# Side-chain changes in a minibinder against a Thalassobaculum PAS domain-containing protein

The target was a PAS domain-containing protein from Thalassobaculum.

Target sequence: MALTDPVFTYPDLDTSSVEYAPDFSTAGVRSWLRAGKMRDVLDFWNDIRQFRRCPELADVDFASVPELANWMILLERPVPGGDCLFRTVGKKIIELSHLDVTGQPLMALPDPEYRRMFQANCDAVTRAAMPLASRYRRMLKGASFDFERLDLPLMLESGRIGGVLVGMHAAGAD

Starting binder sequence: MLSFEEFILMIIIADFKARNPDSEKAKKLKELVEKYKNEDDFSEEDKKEFIEAFKEFLEEKKK

Every structure and outcome below reflects a computational prediction of the interface, and none was measured in a laboratory.

## Helix 1 position 16 and helix 3 position 54

After the binder change Phe16→His, the predicted interface was less stable than that of the starting design, which remained the reference, the design on which each new variant was built. In helix 1, Phe16 had rested against target Val18, Arg116, Met117 and Ala120. Histidine kept only Val18 of these and added a hydrogen bond to the backbone of target Thr15. Binder Ile12 and Ile13 also lost some packing, while binder Glu39 and Asp40 made new polar contacts with target Arg127. The polar gains apparently could not repay the loss of nonpolar burial.

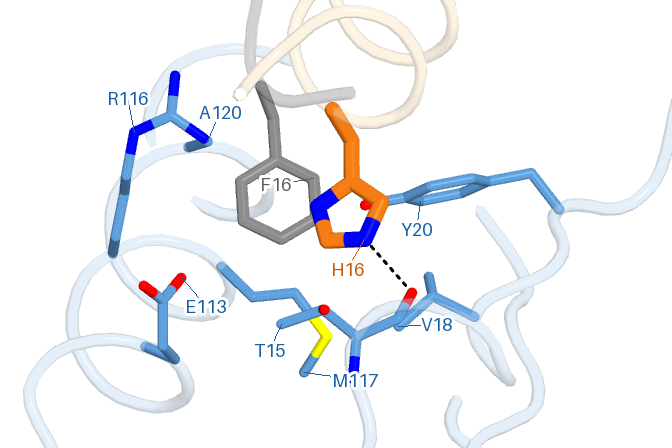
Phe16→His near target Thr15, Val18, Arg116 and Met117, with the old side chain in gray, the new one in orange and target residues in blue. Only one of the repeated predictions is pictured each time, with dashes for its possible hydrogen bonds; the discussion ignores those that don't recur across predictions.

Carrying Phe54→Tyr, the binder was predicted to interact with the target far more strongly than the reference did. The change added a hydroxyl group to an aromatic ring in helix 3, but neither residue made a persistent contact with the target, so the contacts did not explain the gain. An indirect effect on the arrangement of the binder's helices was one possibility. This variant became the reference.

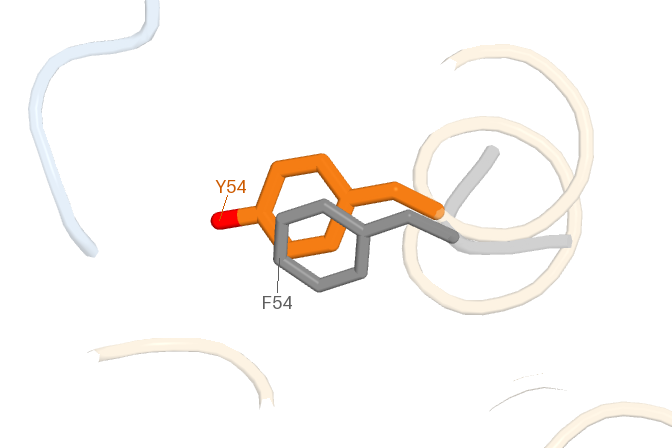
Phe54→Tyr, with no target residue near enough to be drawn.

## The target-facing side of helix 1

With the reference as the baseline, Glu5→Gln/Lys17→Leu raised the predicted affinity, and both changes were carried forward. Gln5 lay against target Ala128 as the glutamate had, but without the negative charge. Lys17 had touched target Tyr20 and formed a hydrogen bond to the backbone of target Val18; leucine gave up that bond and packed against both residues. A nonpolar side chain may have suited this patch better, although the effects of the two changes were not separated.

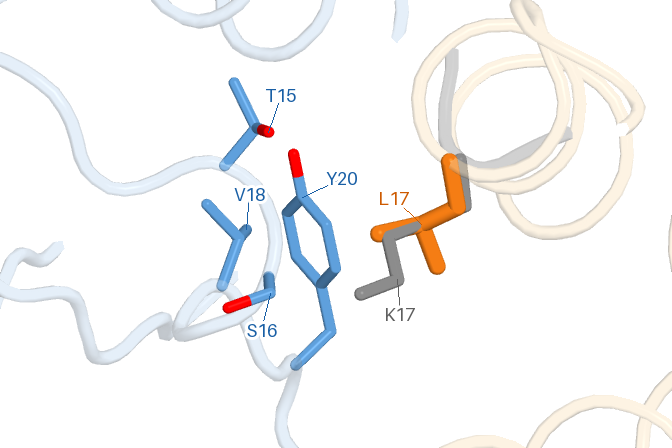
Lys17→Leu beside target Thr15, Ser16, Val18 and Tyr20.

The Leu9→Ile/Ile13→Val form of the binder was expected to grip the target about as tightly as the reference, and was not retained. Position 9 kept target Phe24 and Ala128 and exchanged Leu132 for Ala124 and Met130. The shorter Val13 still reached target Tyr20 and Leu132 but no longer Phe24, and binder Ile12 lost contact with target Asp123. This hydrophobic surface seemed to tolerate modest reshaping of the aliphatic side chains that covered it.

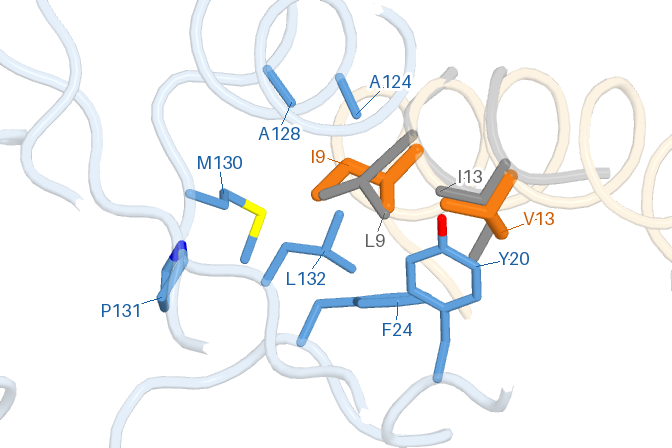
Leu9→Ile/Ile13→Val among target Tyr20, Phe24, Ala124, Ala128, Met130 and Leu132.

The computed affinity conferred by Gln5→Ile/Phe16→Trp trailed that of the reference by a wide margin, and the pair was discarded. In the reference, Gln5 met target Ala128, while Phe16 sat among target Val18, Arg116, Met117 and Ala120. The variant could not be placed reliably on the target, leaving its contacts unknown. The larger indole ring may have crowded the site, but a cost from isoleucine at position 5 could not be excluded.

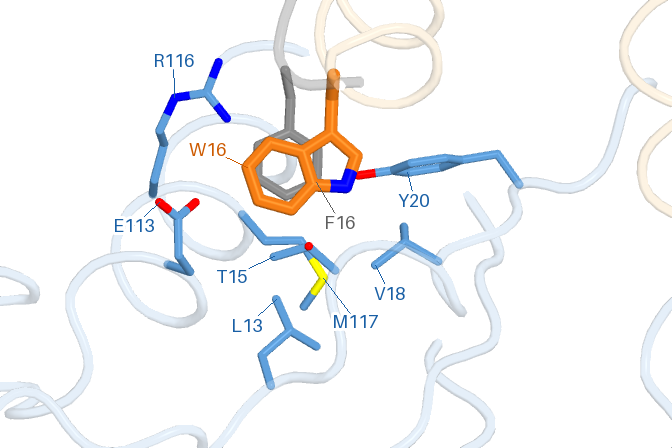
Phe16→Trp with target Leu13, Val18, Tyr20, Arg116 and Met117.

The modelled interface after Ile8→Asp/Phe16→Gly was far less stable, and the reference was kept. No dependable binding geometry emerged. Ile8 had packed against target Arg127, and aspartate, although opposite in charge to arginine, offered much less nonpolar surface. Glycine removed the whole ring that had covered the patch around target Met117, and it also tends to weaken helices. Either change could have caused the decline.

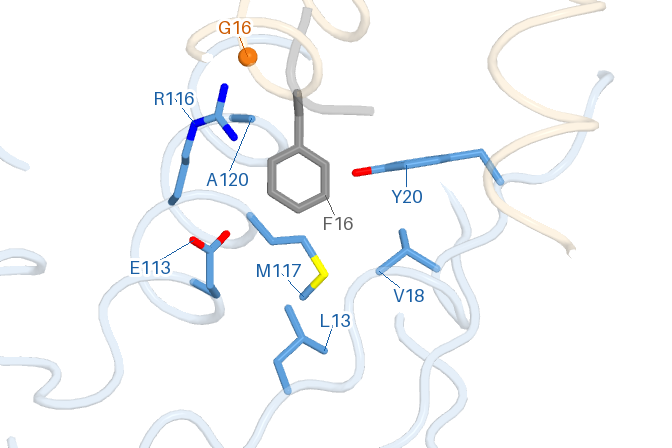
Phe16→Gly with target Val18, Arg116, Met117 and Ala120.

## The loops and the end of helix 3

With Asn20→Lys/Lys61→Arg, the binder formed a stronger predicted interaction than the reference. Asn20, in the loop after helix 1, had no lasting partner on the target, whereas the longer, positively charged lysine formed a salt bridge with target Glu113. In helix 3, Lys61 had touched target Ser16 and donated a hydrogen bond to the backbone of target Val18. Arginine bonded to the backbones of target Thr15 and Val18, consistent with the broader span of donors on its guanidinium group. Either change, or both, could have supplied the gain, and they entered the reference together.

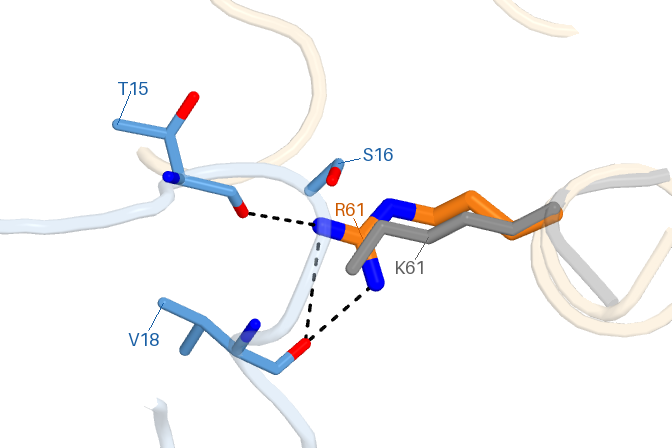
Lys61→Arg beside target Thr15, Ser16 and Val18.

Relative to this new reference, Pro21→Ala/Asn38→Asp left the predicted affinity near baseline. Both positions lay in loops and did not engage the target consistently before or after the change. Releasing the backbone constraint of proline and adding a negative charge had little apparent net effect, and neither change was kept.

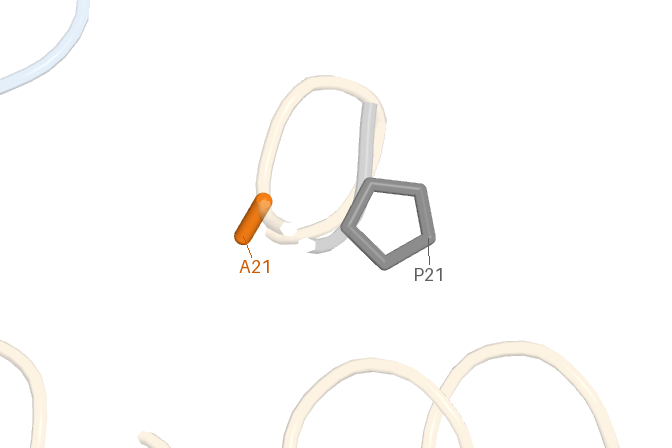
Pro21→Ala, with no target residue within drawing distance.

## Positions 12, 13 and 16 and the flanking contacts

The Gln5→Asn/Ile13→Phe form was predicted to hold the target far less tightly, and was set aside. Asn5 preserved the contacts of glutamine with target Ala128 and Met130 and added a hydrogen bond to the Ala128 backbone. Phe13, like isoleucine, met target Tyr20, Phe24 and Leu132, so the local contacts alone did not explain the large loss. Elsewhere, binder Arg61 gained contact with target Ser16, while binder Ile12 parted from target Asp123 and Arg127. The bulkier ring may have altered the seating of helix 1, though its effect was not isolated.

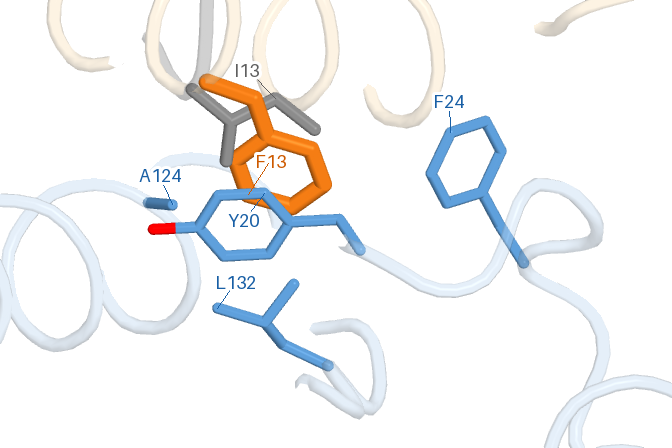
Ile13→Phe among target Tyr20, Phe24, Ala124 and Leu132.

The affinity computed for Phe16→Met/Arg61→Lys fell short of that of the reference, which stayed in place. Methionine maintained packing with target Arg116, Met117 and Ala120 but lost Val18. Lys61 formed hydrogen bonds to the target backbone at Ser16 and Val18, in place of Thr15 and Val18. Binder Gln5 also lost target Met130, and binder Ile12 lost target Asp123. Both the reduced packing and the removal of the guanidinium group were plausible contributors.

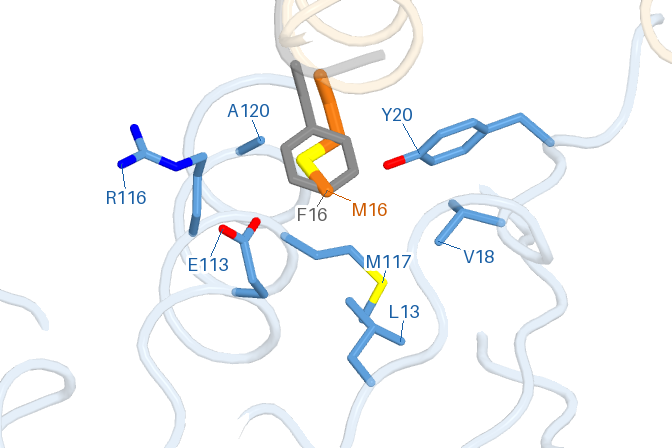
Phe16→Met with target Val18, Arg116, Met117 and Ala120.

After Ile13→Trp/Arg61→Leu, the interface was predicted to be far less stable, and the variant was dropped. Its position on the target was too uncertain for contacts to be assigned. Tryptophan was probably too large for the space that isoleucine occupied among target Tyr20, Phe24 and Leu132. In addition, a leucine side chain could not donate hydrogen bonds to the backbone of target Thr15 and Val18, the partners of Arg61.

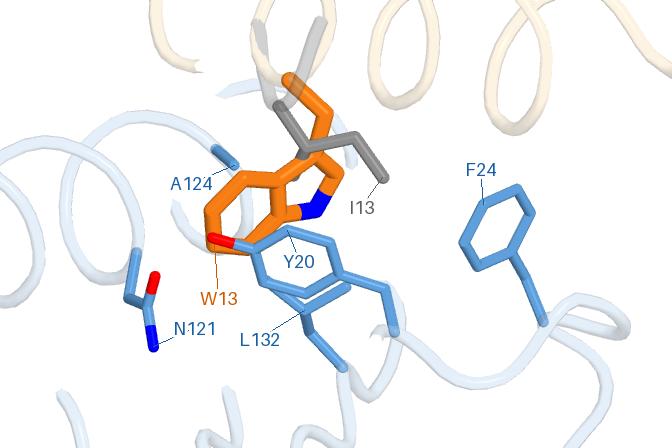
Ile13→Trp with target Tyr20, Phe24, Asn121, Ala124 and Leu132.

Carrying Ile12→Val/Phe16→Tyr, the binder formed a modelled interaction that roughly matched that of the reference. Valine, one carbon smaller, lost target Ala120 but stayed against Asp123, Ala124 and Arg127. Tyrosine reproduced the packing of phenylalanine on target Val18, Arg116, Met117 and Ala120, suggesting that the site could accommodate a hydroxyl when the six-membered ring was preserved. The reference was unchanged.

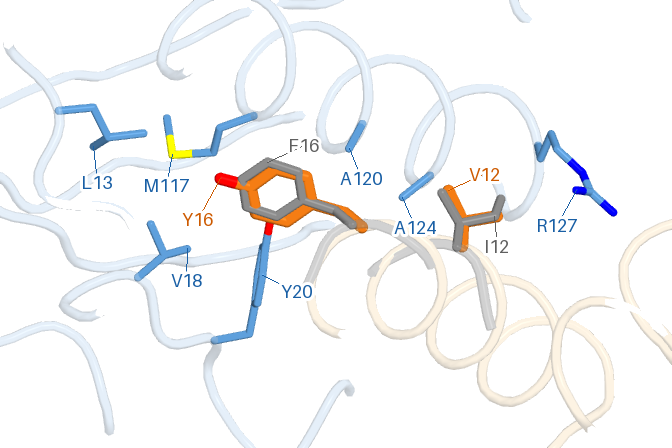
Ile12→Val/Phe16→Tyr with target Val18, Met117, Ala120, Ala124 and Arg127.

## Loop position 39 and helix 1 position 18

Against the reference baseline, Glu39→Arg kept the expected affinity about level and was not adopted. Neither side chain at this loop position had a stable contact with the target, which probably explained why even a charge reversal mattered so little.

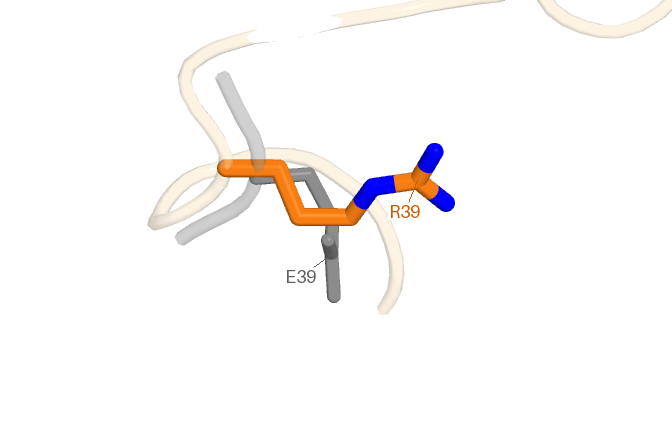
Glu39→Arg, with no target residue close enough to appear.

The Ala18→Ser form was predicted to grip the target about as tightly as the reference, and alanine was retained. At the end of helix 1, neither residue touched the target consistently, so the new hydroxyl had no evident partner there. Binder Arg61 picked up a contact with target Ser16, without a discernible benefit.

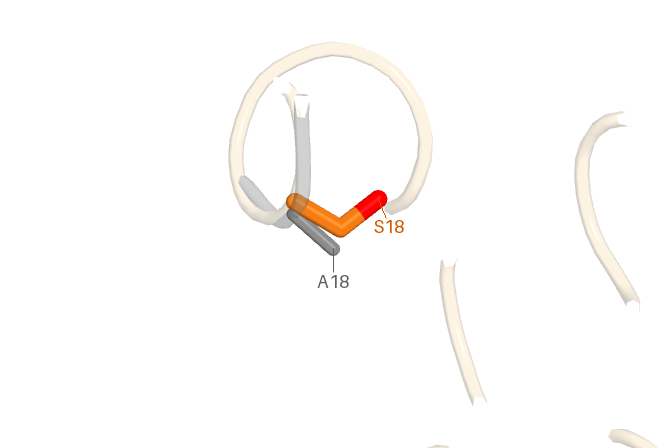
Ala18→Ser, with no target residue near enough to be shown.

## Helix 1 opposite target Tyr20 and Phe24

The predicted affinity conferred by Gln5→Val/Ile13→Tyr lay far below that of the reference, and neither change was kept. Gln5 had contacted target Ala128 and Met130, and Ile13 target Tyr20, Phe24 and Leu132, but the variant had no well-defined bound arrangement to compare. Tyrosine brought both bulk and a polar group to a hydrophobic site, and the outcome resembled those of the earlier variants with an aromatic residue at position 13. Valine, a relatively poor helix former, may also have contributed.

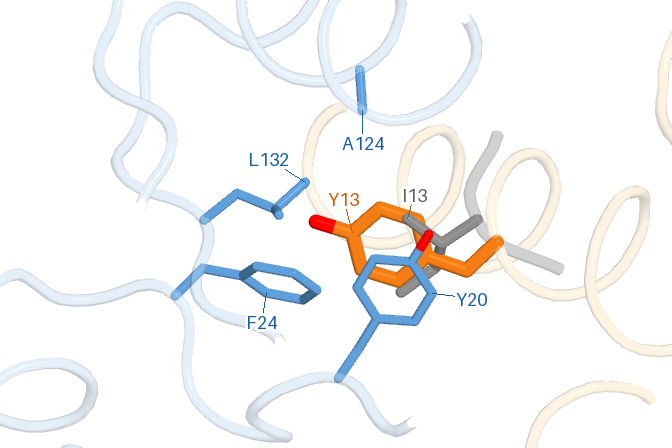
Ile13→Tyr with target Tyr20, Phe24, Ala124 and Leu132.

The computed interface after Leu9→Val/Phe16→Leu was about as stable as before, and the reference stood. Val9 kept target Phe24 and traded Ala128 for Ala124. Leu16 retained target Arg116, Met117 and Ala120 and reached Tyr20 instead of Val18. Binder Met10 lost target Phe24, and binder Ile13 lost target Leu132, with no clear net cost. At least in this combination, position 16 did not appear to require an aromatic ring.

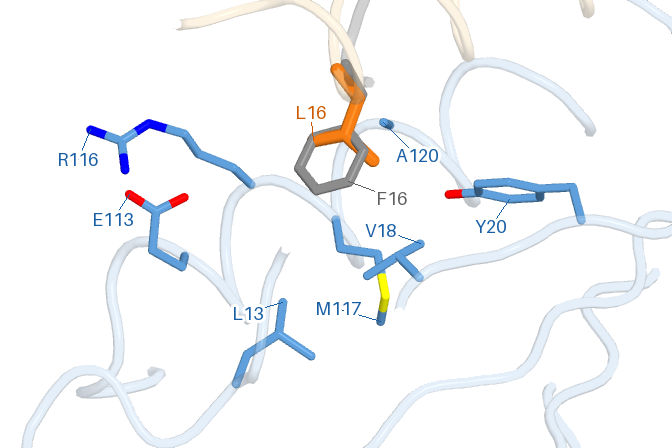
Phe16→Leu with target Val18, Tyr20, Arg116, Met117 and Ala120.

Carrying Glu6→Leu/Ile13→Tyr, the binder was predicted to interact far more weakly than the reference, and the variant was rejected. Glu6 had lain against target Phe24 and Met130, near the Ile13 site formed by target Tyr20, Phe24 and Leu132. No reliable placement was obtained from which to read new contacts. Tyr13 had now accompanied a large loss with two different partner changes, making it the likelier cause, although it was never tested alone.

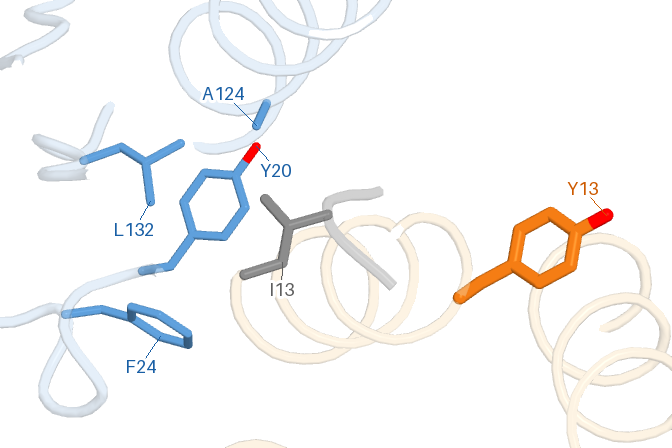
Ile13→Tyr, with the variant laid onto the pose of the reference, near target Tyr20, Phe24, Ala124 and Leu132.

## The whole interface

The best design overall carried Glu5→Gln/Lys17→Leu/Asn20→Lys/Phe54→Tyr/Lys61→Arg. Its interface was modelled with confidence, and its predicted binding was far better than that of the starting design.

Final binder sequence: MLSFQEFILMIIIADFLARKPDSEKAKKLKELVEKYKNEDDFSEEDKKEFIEAYKEFLEERKK

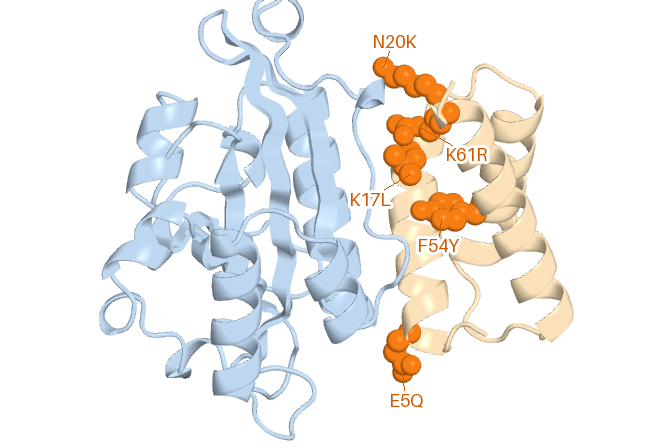
The final complex, with the target in pale blue, the binder in pale orange and the side chains that differ from the start as orange spheres.

The predictions favored a largely hydrophobic face on binder helix 1. Leu9, Met10 and Ile13 gathered around target Phe24, Ile8 and Ile12 lay along the target helix bearing Arg127, and Phe16 and Leu17 met target Val18. Binder Gln5 and Glu6 bordered this face at target Met130. Position 13 appeared to need a compact aliphatic side chain, either isoleucine or valine, and positions 9 and 12 tolerated conservative aliphatic exchanges. Position 16 suited phenylalanine, with tyrosine and leucine comparable in the combinations tried.

Around that face, the predictions favored binder Lys20, which joined binder Arg19 in pairing with target Glu113, together with binder Arg61 to hydrogen-bond to the target backbone at Thr15 and Val18. They strongly favored Tyr54 in the binder despite its lack of a direct contact, whereas the changes at binder positions 18, 21, 38 and 39 made little difference. They disfavored histidine at position 16 and, on the evidence of paired changes only, methionine, glycine and tryptophan there. The most consistent feature to avoid was an aromatic residue at binder position 13, since every variant containing one was predicted to bind far more weakly.